# Shaping a minibinder against Mu-like prophage protein gp16

The binder covers a helical surface of the bacterial Mu-like prophage protein gp16. Valine, isoleucine, phenylalanine and methionine side chains form a nonpolar patch there, bordered largely by lysines, arginines and histidines.

Target sequence: MSINPHFLTTIPGFMDKKKLAVIHIVKRELSLSDDEYRNILERIAGVRSAKDLTDDQFHKLMRYFVRTRHYRVTNNGITMRQKYYLQHLKERLQWDDTHFQNYIHKYFHNRDLNTYTKHDASNLIVALKSILKTHGT

Starting minibinder, 89 residues: SEAYKKFFLIIMDIAEVLRDAYFEQLGPENEEEVEDKLFEVVYFAFDNMDDHDAVLAAVQKAIDSVESEEYKERLRELLNRLKEVFAAQ

The two are predicted to dock like this:
């Protein structure tokens, strides 16, 4: 019987130095404080130190970091004020969720507001205000 | 290292384009499948960072699975940037 290759990749506490370097780069690129960084390690991966990550835990962290960058942890992403204002405009237009989702998919090619940049969200706000001015005067 | 930073950022950009491409192909109701497909590529890239040819092949395979020519072209540009990062090492 051959050795199961999966067993070798799940040995706890053995972390590839290059993966560790990536984690430290991510910490710097996201400007995480030491406390924020440790909280993420504990909450997302369940470890107190990156050197203790298994491959599965490292994958969980990478998924979290992709999602975080995708949802604009940086200053470039849609703000809560922009989300609130879009909800306000949607309500004034009397659009249900289906109509709103179809509109942003068709004209902005993205159904997920959480992934909009500030610029895209601003353009969407302008578009809805223009529609409201034309129809709801 | 600058090479690892560039690698990370390029892989994140590839993931973003793949998400949009697979989302268009599979539809909004299949978000879990969209994420599983893109993360298969992301996990492979980070698990095989030393095997440049394997990473490039995995990205090319993902490009081949994308239906939209617009997204394919964006991914080919990112693939070329990844080749440059690997060649500089």

The binder's first helix runs from target K18 and I25 toward R69 and H70. Its second helix crosses target R63, V66, M62 and F58, and the following loop returns to K18. Each variant makes one swap in the incumbent, the best design so far, and is compared with it. All structures and binding effects are plausible computed estimates, and none has been measured.

## The face of the first helix

The swap Y4L is predicted to stabilize the complex. Tyrosine at this early position in the first helix rests against target K18 and A21, whereas leucine meets A21, V22 and I25, a wholly nonpolar group that probably suits an aliphatic side chain. The binder also shifts, bringing its F8 and M12 against target Y71 and separating its D13 from target R69. This variant becomes the incumbent.

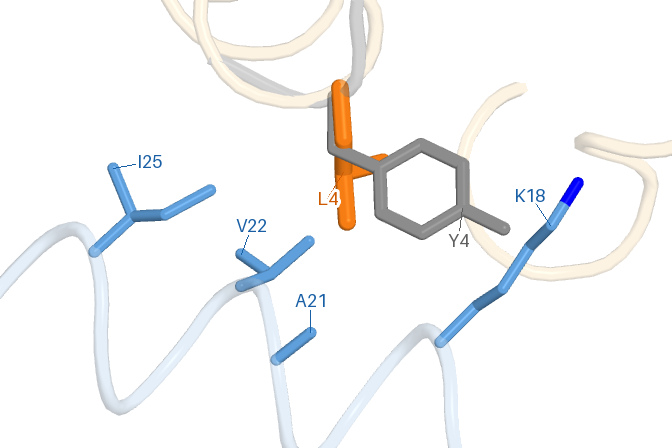
Y4L beside target K18, A21, V22 and I25 (blue), with the old side chain (gray) superimposed on the pose of the new one (orange). Dashes in these pictures mark polar contacts in a single prediction; a bond that most other predictions lack is treated as absent in the text.

With L9I, predicted affinity is essentially unchanged. Binder L9 only grazes target Y71 and R72, and isoleucine makes no lasting contact, so little seems to be at stake here. The incumbent keeps leucine.

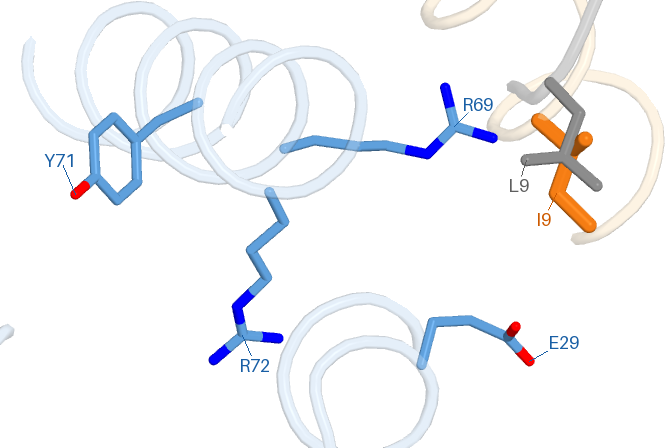
L9I with target E29, R69, Y71 and R72.

E16N leaves the modelled interaction about as strong as before. The binder's glutamate forms a salt bridge with target R69 and a hydrogen bond with Y71, while the shorter, neutral asparagine merely brushes V66. Those polar links may be worth little because water competes for them. E16 stays.

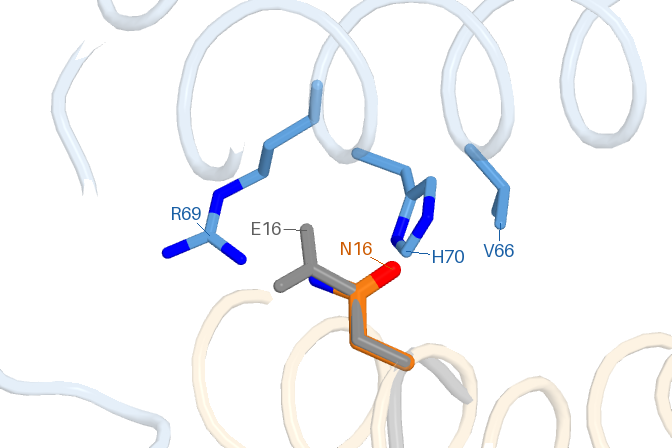
E16N in overlay, near target V66, R69 and H70.

## The second helix and its adjoining loop

D47P is predicted to destabilize the complex severely. Binder D47, late in the second helix, pairs with target K19 and hydrogen-bonds to H59. Proline offers neither interaction and, lacking a backbone amide hydrogen, may also distort the helix. The variant cannot be placed reliably on the target, so its contacts are unknown, and it is set aside.

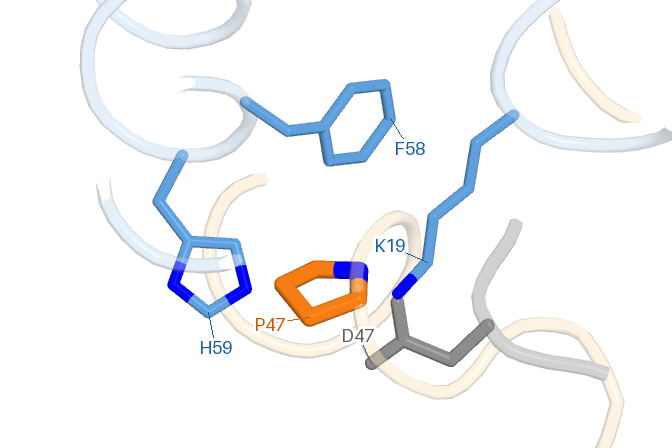
D47P with target K19, F58 and H59.

In the loop, D50I is expected to reduce affinity. Both side chains lie against target K18, but only aspartate can pair with its positive charge, which probably explains the difference. Binder R19 also loses its hold on target V66. Aspartate is retained.

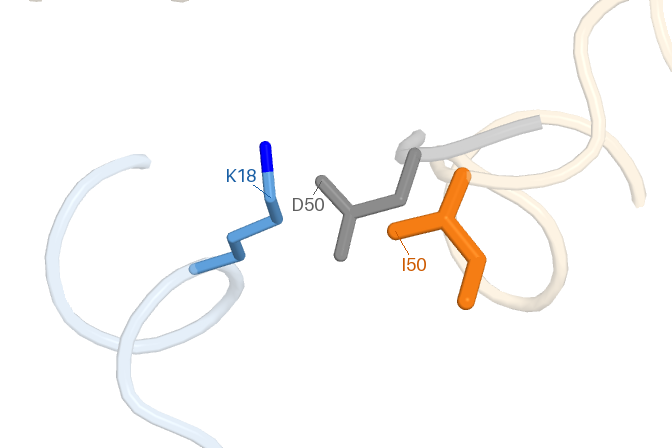
D50I next to target K18.

Back in the second helix, Y43F has no clear effect on predicted binding. The ring still leans on target H59, but without its hydroxyl it cannot hydrogen-bond to R63. The pose shifts, and binder D36 loses its salt bridge to that same arginine. Neither link appears essential, and the incumbent stands.

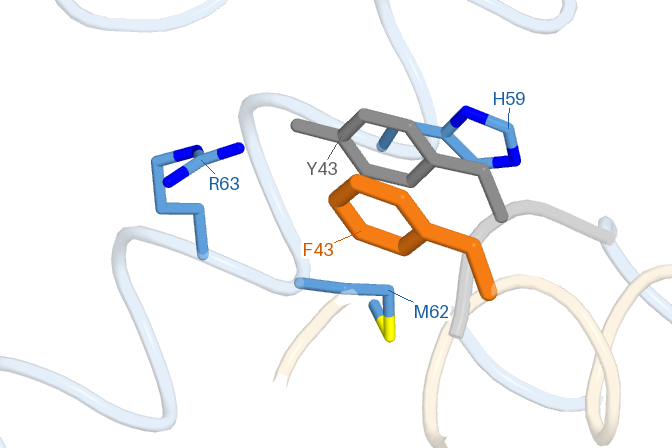
Y43F among target H59, M62 and R63.

The F39W variant is predicted to bind more weakly. Binder F39 sits against target R63 and V66, and tryptophan reaches M62 as well. The binder moves, however, and its F8 and M12 leave target Y71. The large, rigid indole may be awkward to accommodate, although the contacts alone do not establish this. The swap is dropped.

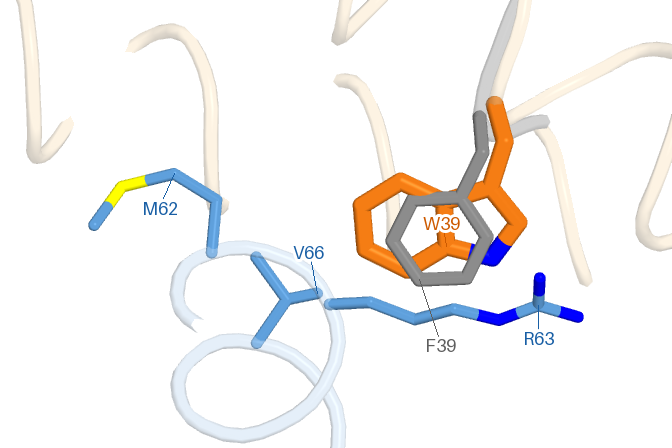
F39W against target M62, R63 and V66.

The modelled interaction gets weaker with F46Q. From the second helix, phenylalanine spans target V22, F58 and M62 in the heart of the nonpolar patch. Glutamine retains only F58, and its polar amide is probably a poor match for such surroundings. F46 remains.

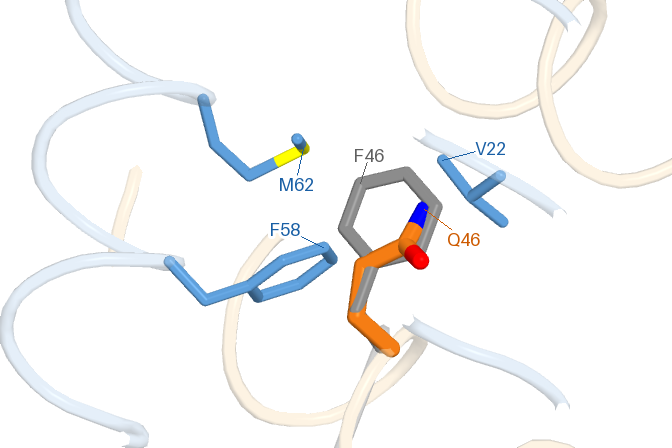
F46Q facing target V22, F58 and M62.

D47E is expected to reduce affinity sharply. Glutamate preserves the salt bridge to target K19 and the hydrogen bond to H59, but its extra methylene comes with a close approach to the negatively charged target D55. Repulsion is a plausible cause, and binder M49 also slips off target K19. The incumbent keeps D47, where length evidently matters along with charge.

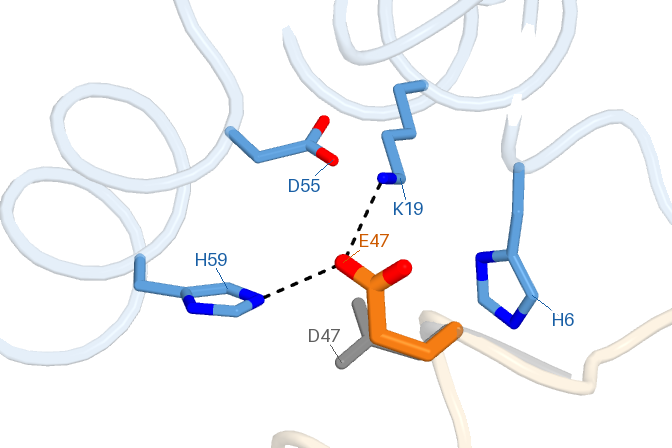
D47E in overlay, with target H6, K19, D55 and H59.

## Along both helices, from rim to centre

Predicted stability holds roughly level with E16D. Aspartate maintains the salt bridge to target R69 and trades the hydrogen bond with Y71 for one with H70. As the pose shifts, binder M12 and D13 move from target Y71 and R72 to R69. These exchanges seem to balance, and E16 is kept.

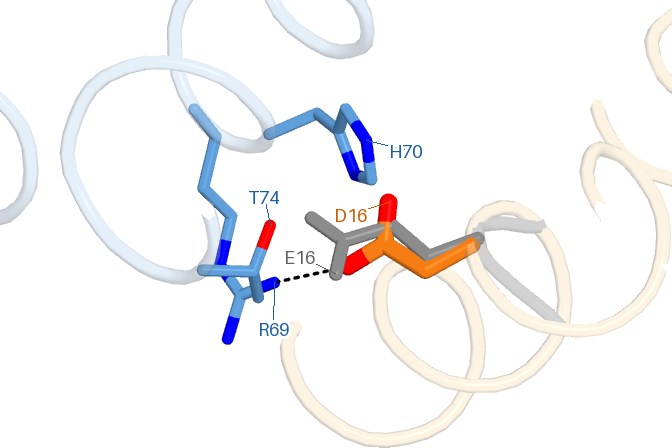
E16D in overlay, with target R69, H70 and T74.

The M12L variant is predicted to bind about as tightly as the incumbent. Midway along the first helix, methionine touches target V66 and Y71, while leucine touches V66 and R69. Either nonpolar side chain appears able to cover the valine, and methionine stays.

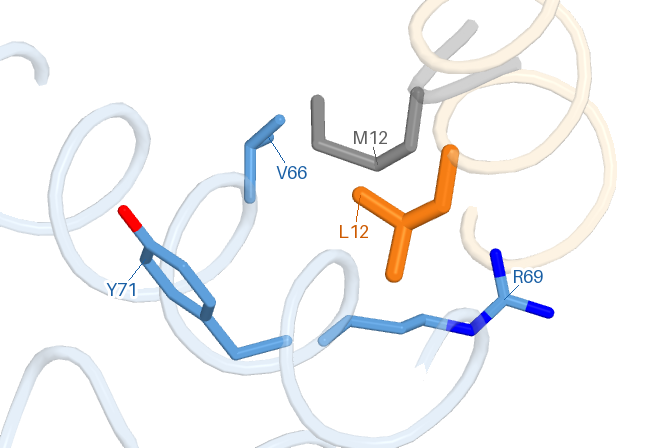
M12L beside target V66, R69 and Y71.

L4W is predicted to destabilize the complex. Tryptophan gives up leucine's contacts with target A21, V22 and I25 and lies against K18 instead, as tyrosine partly does. The two aromatic residues together suggest that a large ring cannot settle where leucine fits. L4 is carried on.

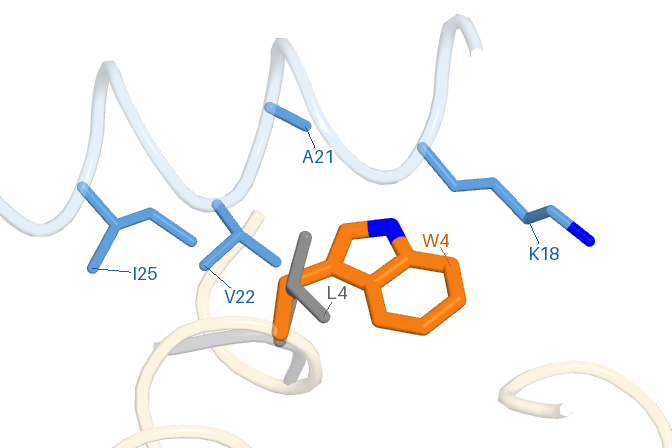
L4W with target K18, A21, V22 and I25.

Y43T makes little difference to expected affinity. The much smaller threonine still reaches target H59, though the hydrogen bond to R63 disappears. Neighbours may compensate, since binder F39 moves from target V66 to H59 and M62 while binder V42 takes over at V66. The incumbent retains tyrosine.

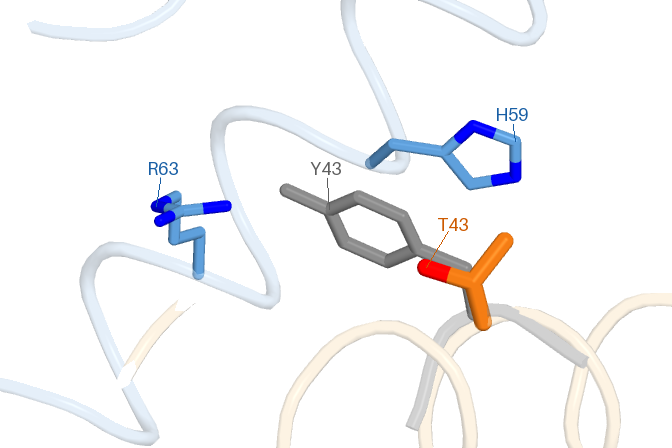
Y43T near target H59 and R63.

At the far end of the first helix, F23L is about neutral for predicted binding. Phenylalanine touches target M80 and Y84, outside the main patch, whereas leucine finds no consistent partner. This outlying contact seems to add little, and the swap is not adopted.

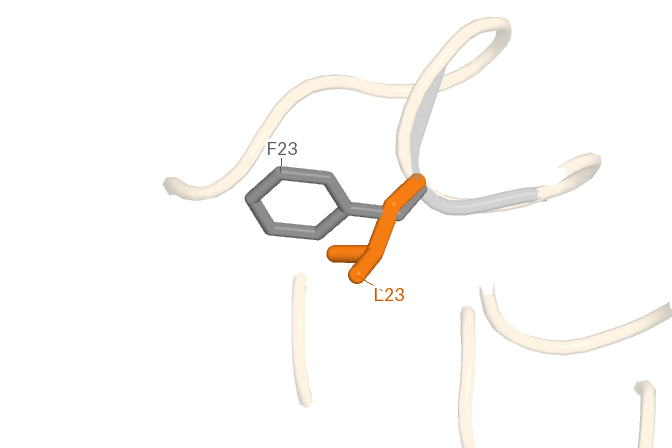
F23L in overlay, with no target residue near enough to draw.

With F46G, the modelled interaction becomes far weaker. Removing the side chain abandons target V22, F58 and M62 and leaves only a glancing contact with K19. Binder F8 now reaches target M62, apparently without making up the loss, and glycine may also loosen the helix. Like the glutamine variant, this marks F46 as a likely anchor, and it is kept.

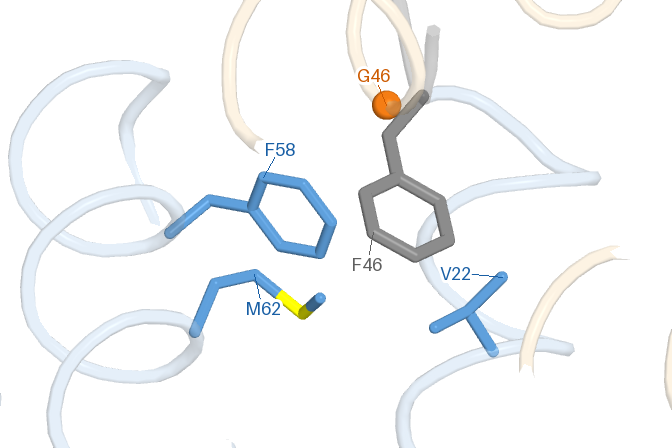
F46G facing target V22, F58 and M62.

## The arginine edge and the nonpolar patch

F39M is expected to enhance affinity. Methionine holds on to target R63 and V66 and adds M62, while binder M12 and D13 switch to target R69. Tryptophan makes these same gains with the opposite outcome, so the contacts alone cannot be the explanation. A slender, flexible chain may simply fit this space with less strain than a ring. The variant, carrying L4 and M39, becomes the incumbent.

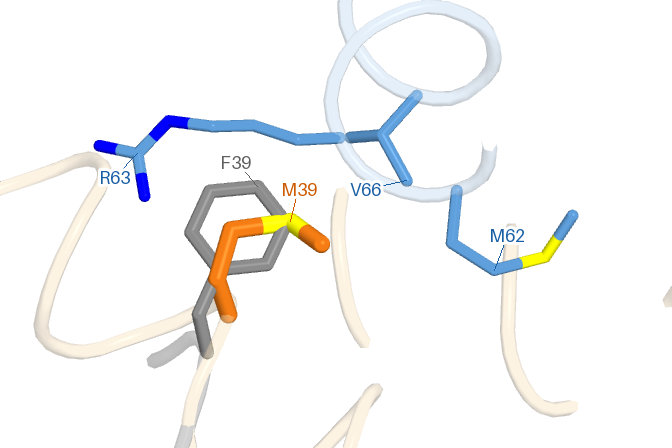
F39M against target M62, R63 and V66.

The computed strength of binding scarcely moves with D36Y. Aspartate in the second helix forms a salt bridge with target R63, whereas tyrosine has no stable contact, and binder E35 loses its bridge to R63 too. These charge pairs seem dispensable, perhaps because they are exposed to water. D36 remains.

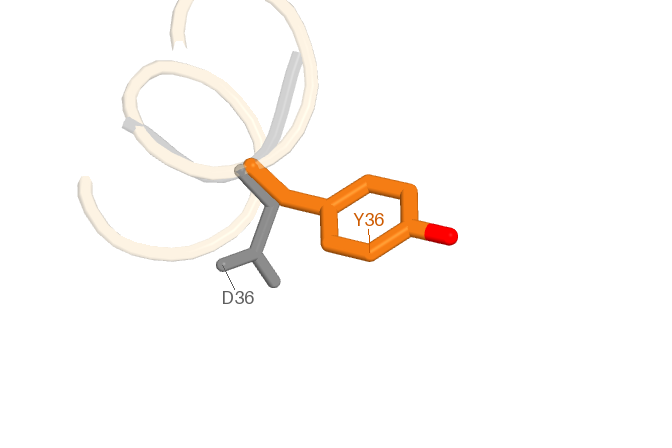
D36Y in overlay, with no target residue near enough to draw.

The F8V variant is predicted to bind more tightly. Phenylalanine in the first helix meets target V22, I25 and V26, and valine keeps just V22 and I25. Binder M12 gains a backbone hydrogen bond to target R69, but binder L4 leaves target A21 and V22, and binder K5 loses its salt bridge to target E29. The contacts do not readily explain the gain, though a smaller side chain might let the helix seat more comfortably. V8 joins the incumbent.

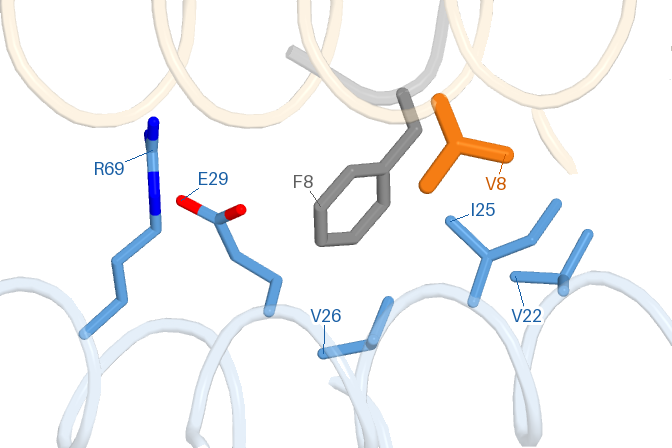
F8V with target V22, I25, V26, E29 and R69.

E35T leaves expected affinity much as it is. Threonine in the second helix still touches target R63 but cannot reproduce glutamate's salt bridges with R63 and R67. Binder E31 and E32 now pair with target R67, which may offset the loss. The incumbent keeps E35.

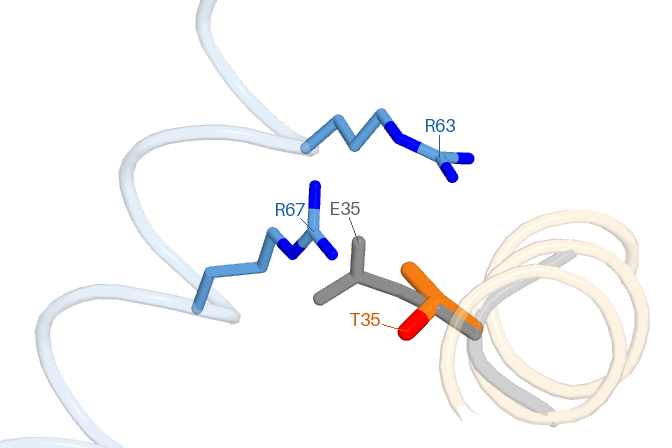
E35T in overlay, beside target R63 and R67.

## The interface as a whole

The best design of the series combines Y4L, F8V and F39M. It is predicted to bind far more tightly than the starting design, and its interface is modelled with confidence.

Final sequence: SEALKKFVLIIMDIAEVLRDAYFEQLGPENEEEVEDKLMEVVYFAFDNMDDHDAVLAAVQKAIDSVESEEYKERLRELLNRLKEVFAAQ

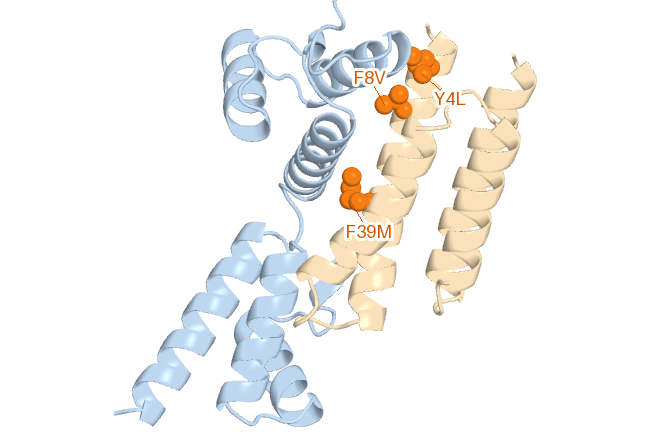
The final complex, with the target in pale blue, the binder in pale orange and the side chains changed by Y4L, F8V and F39M as orange spheres.

The predictions favor a binder that covers the nonpolar patch with well-sized hydrophobic side chains. Position 46 calls for phenylalanine against target V22, F58 and M62, where glutamine and especially glycine fall short. Elsewhere, less bulk is preferred: leucine at 4 and valine at 8 near target I25, and methionine at 39 against target M62, R63 and V66. Tryptophan is best avoided at both 4 and 39.

Among the charged positions, the predictions favor aspartate at 47, facing target K19 and H59, and at 50, facing target K18. Position 47 tolerates neither proline nor the longer glutamate, which approaches target D55. Binder positions 9, 12, 16, 23, 35, 36 and 43 accept the single swaps tried with little predicted effect. The modelled interface thus depends less on any one link to the target's arginines than on a close nonpolar fit and short acidic side chains at its lysine edge.